# Side-chain replacements in a minibinder against FlhD

The target was FlhD, a transcriptional regulator of flagellar genes in Pseudomonadota. Its binding site was mostly helical, with hydrophobic side chains interspersed with polar and charged ones.

Target sequence: MIDIISLNRQFLIMAREAASSKSGELVTGLSRQVLEKLATLSVDQIDVIAKQSGVSLFRLRLTEAEVDRLLNLDGARRQSYLLNVLSVEDR

The binder, a 92-residue miniprotein, met this site mainly through its third and fourth helices.

Starting binder sequence: SPILKQLLPKERKSVEELMEIRREFKKLPRTPEVERAIELTEEAIQMTIAVSFVLQSLSPEDRKEGQRIFQKFADAAIPILREKLRKLRAQQ

In silico complex, binder last:
């Protein structure tokens, strides 16, 4: 439990910086709106979120089936599939 | 592993370190704490893999910036997990 809190804190600290980057959504898997909200928070507020979550905030953004698909695709098709899966608004 | 060859160098190195940490956790008696540590390590591995593929889709400048940002998480996560491994080994 304490280790998940530490990992979540580091993910949120990284996500705060990602708010200033145009690649931040893709790197973090978080929406622009969430990144912008995180950028307004203090370190203490980040700590509150990290402690209260109880689950990994840096979860796998791909399902097992999606990983299997990536392993069976090649080159440009793999990159296209990944962008479609990870860039979809409702991810 | 075939997936490792497809990763960018920095993410490949991070995944290799995380896979070593995962192997070491798996040598311990399977308590709830060890199970959770394995799950967290697996989640970090899978996120790093996904990020490496995302970075490959970006322009060279955007790739460098995204890699710099993500590496801050990876560089922090590995020592956290290594310290957890050390503590769990000490409990043997």
């Amino acid at each position: 439990m304490i280790d998940i809190i530490s990992l979540n804190r580091q993910f949120l600290i990284m996500a705060r910086e990602a708010a200033s980057s145009k690649s931040g959504e893709l790197v973090t898997g978080l929406s622009r709106q969430v990144l912008e909200k995180l950028a307004t928070l203090s370190v203490d507020q980040i700590d509150v979120i990290a402690k209260q979550s109880g689950v990994s905030l840096f979860r796998l953004r791909l399902t097992e089936a999606e990983v299997d698909r990536l392993l069976n695709l090649d080159g440009a098709r793999r990159q296209s599939y990944l962008l479609n899966v990870l860039s979809v608004e409702d991810r | 592993s075939p997936i490792l060859k497809q990763l960018l160098p920095k993410e490949r190195k991070s995944v290799e370190e995380l896979m070593e940490i995962r192997r070491e956790f798996k040598k311990l008696p399977r308590t709830p704490e060890v199970e959770r540590a394995i799950e967290l390590t697996e989640e970090a591995i899978q996120m790093t893999i996904a990020v490496s593929f995302v970075l490959q889709s970006l322009s060279p400048e955007d790739r460098k910036e995204g890699q710099r940002i993500f590496q801050k998480f990876a560089d922090a996560a590995i020592p956290i997990l290594r310290e957890k491994l050390r503590k769990l080994r000490a409990q043997q």

Nothing was tested at the bench, and all structures and changes in binding were computed predictions.

## R36Q/A50S

These two replacements in helix 3 were predicted to boost binding. Binder Arg36 had made no lasting contact, whereas Gln36 hydrogen-bonded to the backbone of target Met1. Ser50 settled against target Leu62, which the smaller alanine had only grazed. Either contact could have helped, and both replacements were carried forward.

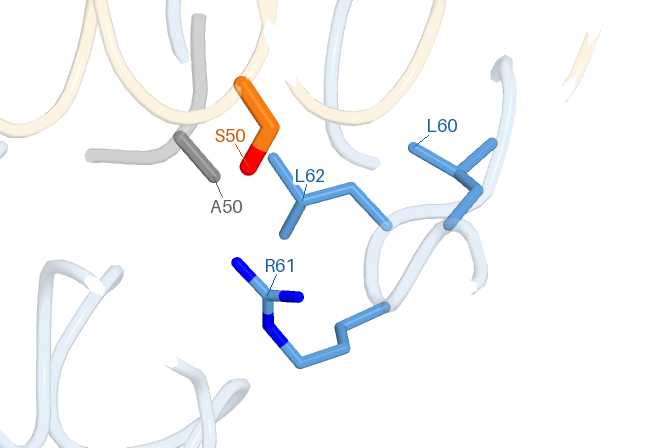
Close-up of A50S, with the old side chain in gray, the new one in orange and target Leu60, Arg61 and Leu62 in blue. Dashes in these pictures mark polar contacts in a single prediction; only those that persist from model to model count as bonds in the text.

## V51Q/I80K

Predicted binding was sharply reduced relative to the best design so far, and the variant could not be placed reliably on the target. Binder Ile80 in helix 4 had rested on target Ser6 and Leu7, while Val51 in helix 3 had brushed target Val27. Putting polar or charged groups against hydrophobic surface was a plausible cause, although there was no dependable structure to show it.

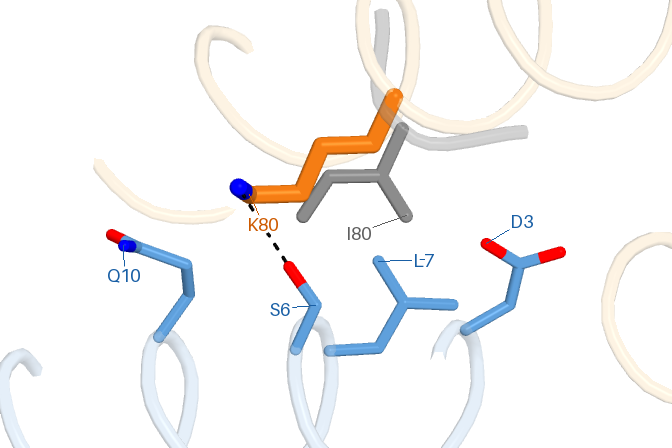
I80K beside target Asp3, Ser6, Leu7 and Gln10.

## I69T/F73V

This helix 4 pair was predicted to diminish binding greatly, leaving no credible bound arrangement. Binder Ile69 had covered target Met14 and Ala18, and the Phe73 ring had sat among target Gln10, Phe11, Met14 and Phe58. Threonine is smaller and more polar than isoleucine, and valine lacks the reach of phenylalanine, so the pair probably left this patch poorly filled.

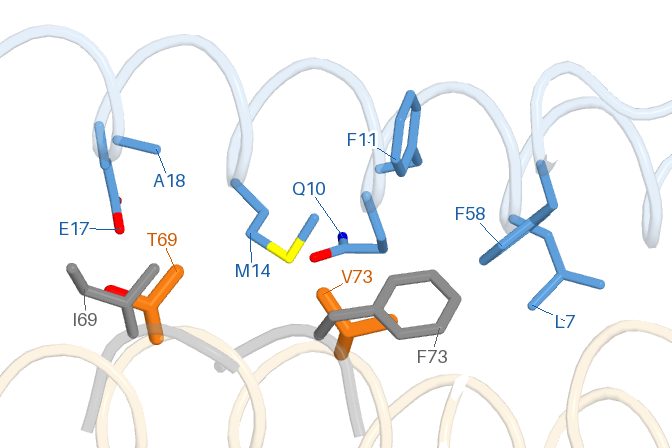
I69T/F73V with target Leu7, Gln10, Phe11, Met14, Glu17, Ala18 and Phe58.

## A44V/K72P

Predicted binding improved, and this variant became the best design so far. In helix 3, Val44 packed against target Phe58, which alanine had scarcely reached. In helix 4, Pro72 gave up the lysine's packing and salt bridge with target Glu17.

Elsewhere, binder Phe70 gained contact with target Met14, while the Gln36 hydrogen bond disappeared, as did packing of binder Met47 on target Phe58 and binder Asp62 on target Lys22. The extra hydrophobic bulk of valine may have outweighed these losses, though proline, which can bend a helix, might also have altered the fit.

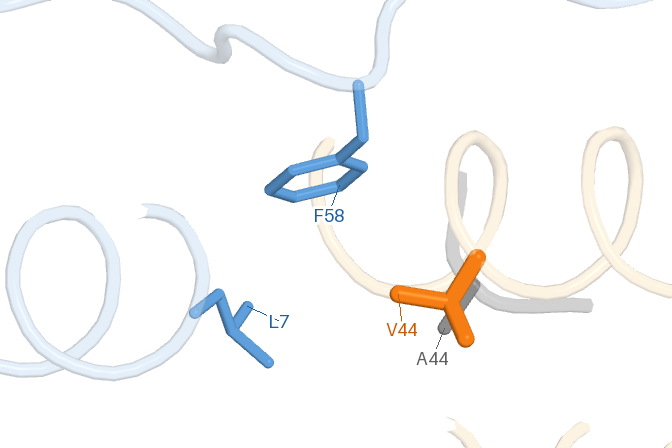
A44V next to target Leu7 and Phe58.

## D62T/F70G

These helix 4 replacements strongly reduced predicted binding. Thr62 lost the aspartate's salt bridge to target Lys22, and Gly70 hardly reached target Met14 and Val27, where the phenylalanine had packed. Binder Ser50 also left target Leu62, and new packing elsewhere along helix 3 did not compensate. Glycine removes hydrophobic surface and tends to destabilize helices, making it a likely contributor alongside the lost charge pair.

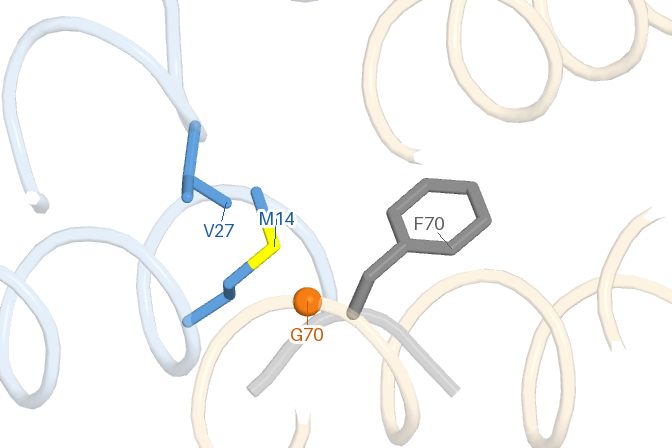
F70G with target Met14 and Val27.

## S50D/V54I

Predicted binding was essentially unchanged, and this helix 3 pair was not kept. Asp50 lost the serine's contact with target Leu62, a poor partner for a charged group. Ile54 retained the valine's contact with target Leu26 but not with Leu82. Gains elsewhere, including binder Met47 on target Phe58, may have balanced these losses and others at target Leu70 and Leu71.

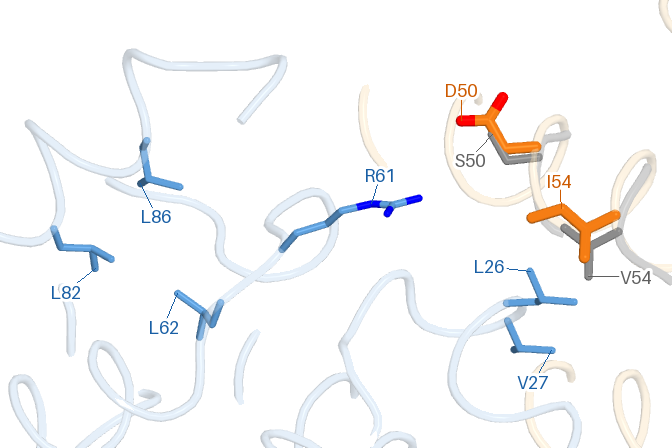
S50D/V54I among target Leu26, Val27, Arg61, Leu62, Leu82 and Leu86.

## Q6L/L40Q

This variant was predicted to diminish binding. In helix 1, Leu6 lay against target Leu71 as the glutamine had. In helix 3, Gln40 kept the leucine's contact with target Ile4 and added a hydrogen bond to target Asp3, but no longer reached target Leu7. A polar bond seemed a poor exchange for hydrophobic packing here, though neither replacement was tried alone.

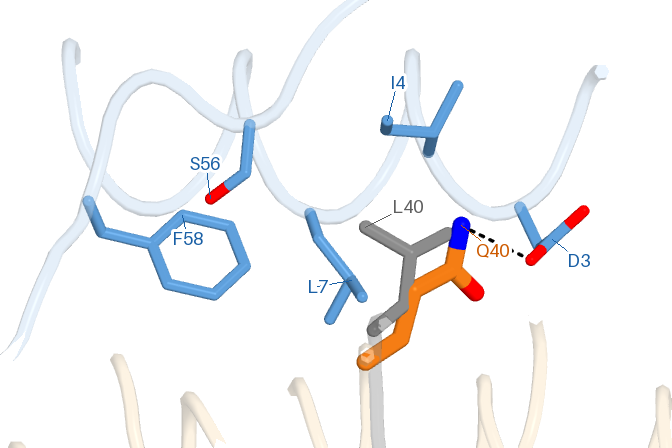
L40Q with target Asp3, Ile4, Leu7, Ser56 and Phe58.

## Q6M/F53V

The pair left predicted binding about level and was set aside. Binder Met6 kept contact with target Leu71 and added Arg78, while Val53 in helix 3 kept target Leu70 and added Leu82. An aromatic ring at position 53 thus appeared dispensable, at least alongside Met6, but the additional contacts brought no clear benefit.

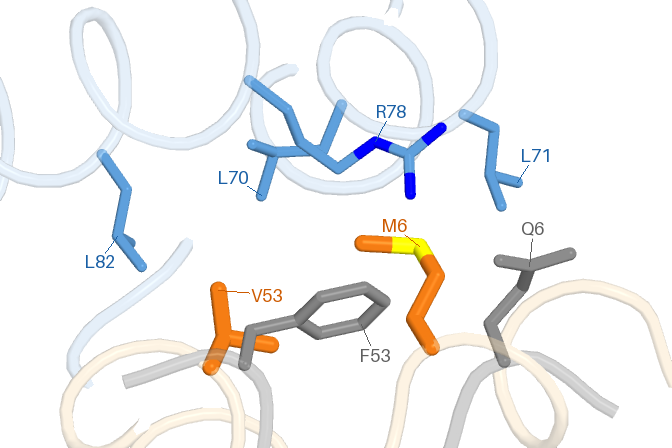
Q6M/F53V near target Leu70, Leu71, Arg78 and Leu82.

## I3M/A77W

A large reduction in predicted binding followed these replacements. In helix 1, Met3 held the isoleucine's contact with target Leu71 but lost Val67. In helix 4, Trp77 pressed on target Leu7, which alanine had only skimmed, and nearby binder Ile80 lost contact with target Asp3. The bulky indole may have crowded the interface, but these modest contact changes did not explain the size of the drop.

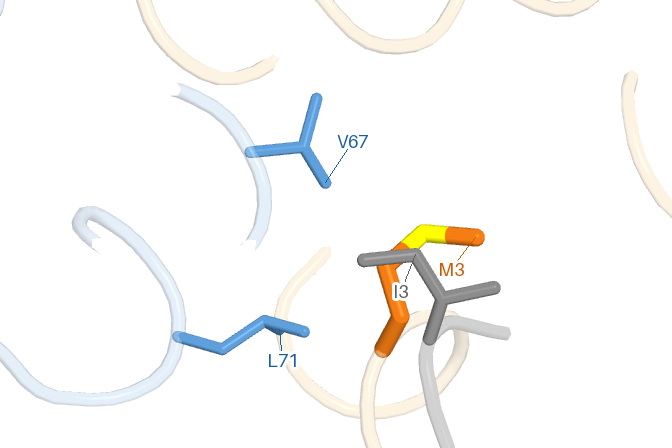
I3M beside target Val67 and Leu71.

## A77R/K84I

Predicted binding stayed about the same, so neither helix 4 replacement was adopted. Arg77, like alanine, made only glancing contact with target Leu7. Ile84 traded the lysine's packing and salt bridge with target Asp3 for packing on target Ile2. Binder Glu33 and Gln36 also gained contacts at the target's amino terminus, perhaps offsetting packing lost by binder Ile3, Phe70 and Ile80.

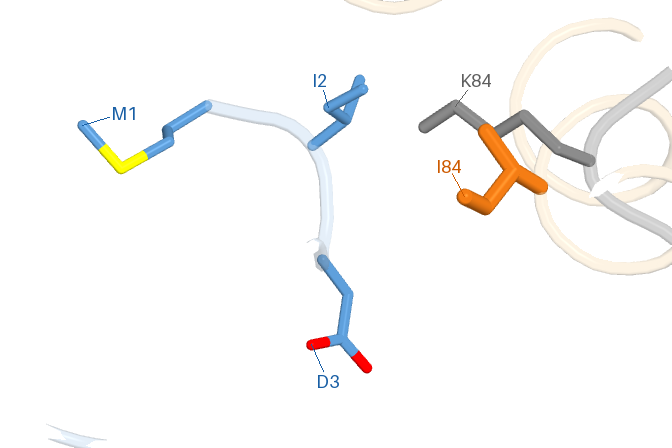
K84I with target Met1, Ile2 and Asp3.

## Q46D/G66N

Together these replacements were predicted to boost binding, and both entered the best design so far. In helix 4, Gly66 had hardly reached target Val27, whereas Asn66 packed against it and hydrogen-bonded to target Ser21. A small amide seemed well suited to this junction of polar loop and hydrophobic surface.

Binder Met47, Leu58 and Ile69 gained packing on target Phe58, Ser23 and Met14, respectively, while binder Ile3, Ser50 and Val54 lost contacts with target leucines. Position 46 in helix 3 had no stable contact before or after, which made Asn66 the likelier contributor without establishing it.

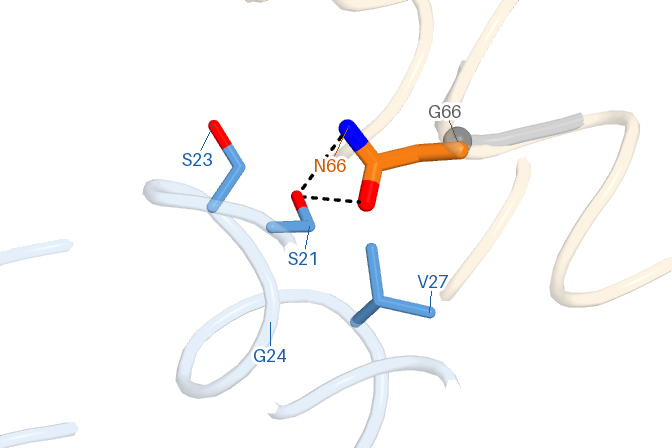
G66N alongside target Ser21, Ser23, Gly24 and Val27.

## E65A/F73A

With these two alanines in helix 4, predicted binding was greatly reduced. Binder Glu65 had only brushed target Ser20 and Ser21, and Ala65 made no steady contact. Ala73 still touched target Met14 but lost the ring's contacts with Gln10, Phe11 and Phe58. The salt bridge between binder Arg68 and target Glu17 also broke. Emptying the space beside the target's aromatic rings was probably the main cost.

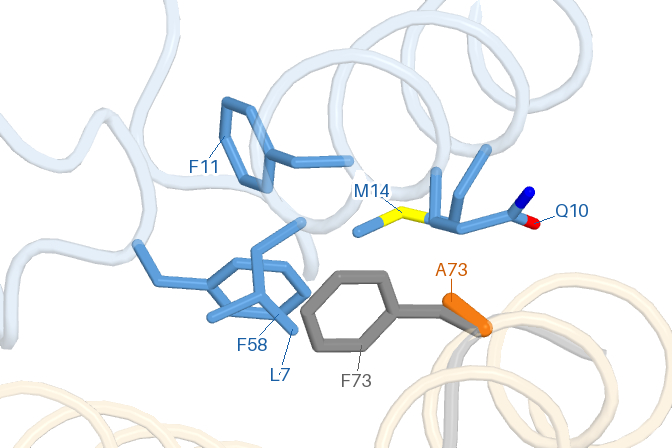
F73A among target Leu7, Gln10, Phe11, Met14 and Phe58.

## S50M/K84H

This variant made little difference to predicted binding and was not retained. Binder Ser50 had no persistent contact at this stage, while the longer Met50 reached target Leu62 and Leu86. His84 stayed against target Asp3, with a hydrogen bond in place of the salt bridge. Added packing may have offset weaker charge pairing, or both changes may have mattered little.

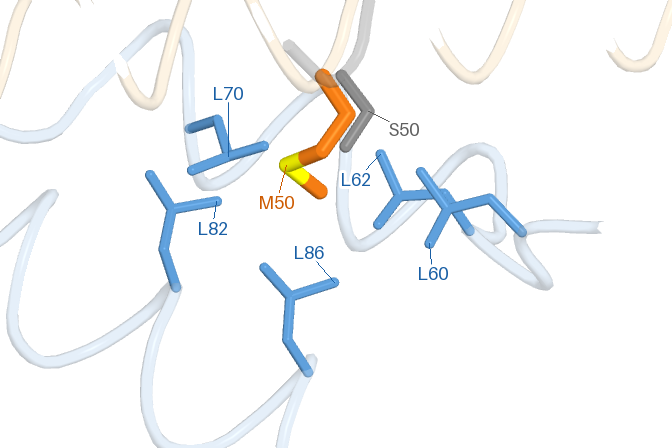
S50M with target Leu60, Leu62, Leu70, Leu82 and Leu86.

## P79A/E83K

Predicted binding was improved, and both helix 4 replacements were kept. Neither position engaged the target before or after, and the only gain was binder Leu40 packing on target Asp3, so contacts explained little. Replacing proline with alanine may have regularized the helix bearing Ile80 and Lys84, and a positive charge at position 83 may have suited the acidic target Asp3 at a distance.

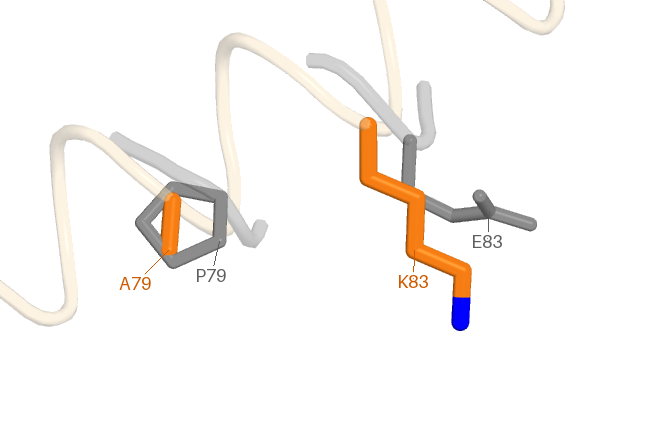
P79A/E83K, with no target residue near enough to be drawn.

## F70I/F73V

Replacing both helix 4 phenylalanines was predicted to diminish binding severely. Ile70 packed on target Met14, which Phe70 had by then touched only lightly. Val73 kept target Gln10 and Met14 but lost Phe11 and Phe58. Binder Val44 and Val51 also came away from target Phe58 and Val27, respectively, and new contacts with target Leu60 did not make up the difference. The result again suggested that position 73 needed to reach the target's aromatic residues.

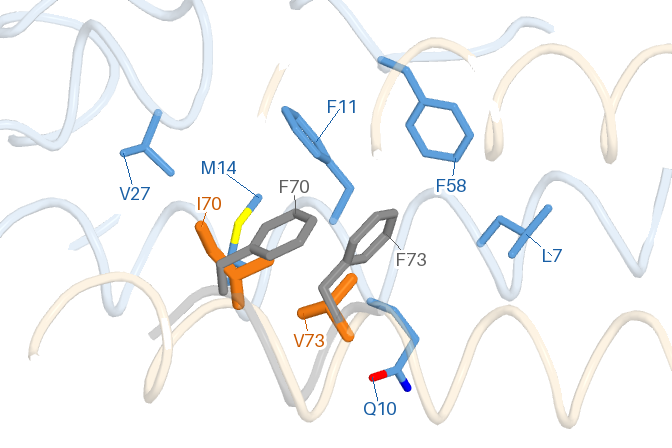
F70I/F73V with target Leu7, Gln10, Phe11, Met14, Val27 and Phe58.

## F53W/D62Y

Predicted binding was much reduced compared with the best design so far. Binder Trp53 kept the phenylalanine's contact with target Leu70 but lost Arg78, and Tyr62, like the aspartate, only grazed target Lys22 and Ser23. Binder Val54 left target Val27, while binder Phe70 gained contact with target Met14 and binder Ile69 lost it. The larger rings may have shifted the helices, though the contacts only partly accounted for so large a loss.

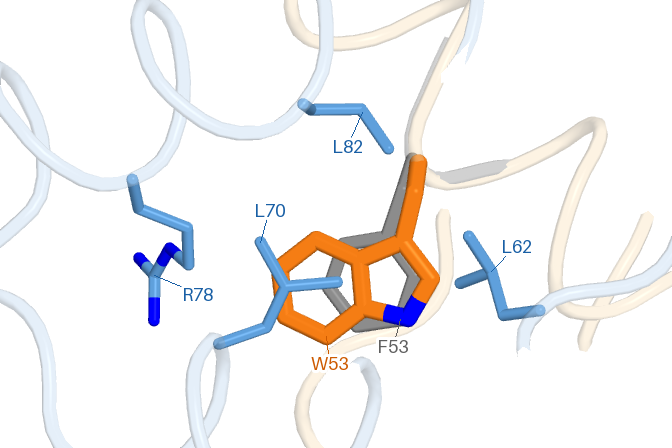
F53W near target Leu62, Leu70, Arg78 and Leu82.

## The resulting design and what FlhD favored

The best design overall carried R36Q/A44V/Q46D/A50S/G66N/K72P/P79A/E83K. Its predicted binding was greatly improved over the start, and its interface was modelled with confidence.

Final binder sequence: SPILKQLLPKERKSVEELMEIRREFKKLPRTPEVEQAIELTEEVIDMTISVSFVLQSLSPEDRKENQRIFQPFADAAIAILRKKLRKLRAQQ

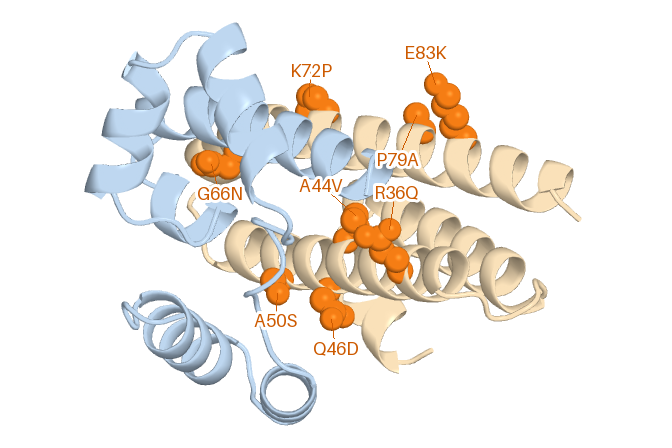
The whole final complex, with the target in pale blue, the binder in pale orange and side chains that differ from the start as orange spheres.

The predictions favored a hydrophobic core with binder Phe73 against target Phe11, Met14 and Phe58. Around it sat aliphatic and methionine side chains: binder Val44 and Met47 on target Phe58, Leu40 and Ile80 on target Leu7, and Ile69 on target Met14 and Ala18. Because replacements always came in pairs, the importance of each position remained an inference.

At the edges, the favored design used amides for hydrogen bonds, from binder Asn66 to target Ser21 and from Gln36 to the backbone of target Met1. Binder Arg68 and Lys84 formed salt bridges with target Glu17 and Asp3, although variants without the Lys84 bridge fared about as well. Position 50 accepted varied chemistry, and alanine and lysine were favored together at positions 79 and 83, outside direct contact.

The predictions most consistently disfavored variants that shrank binder Phe73. They also argued against polar or charged replacements for Leu40, Val51, Ile69 or Ile80, glycine at position 70, and tryptophan at position 53 or 77.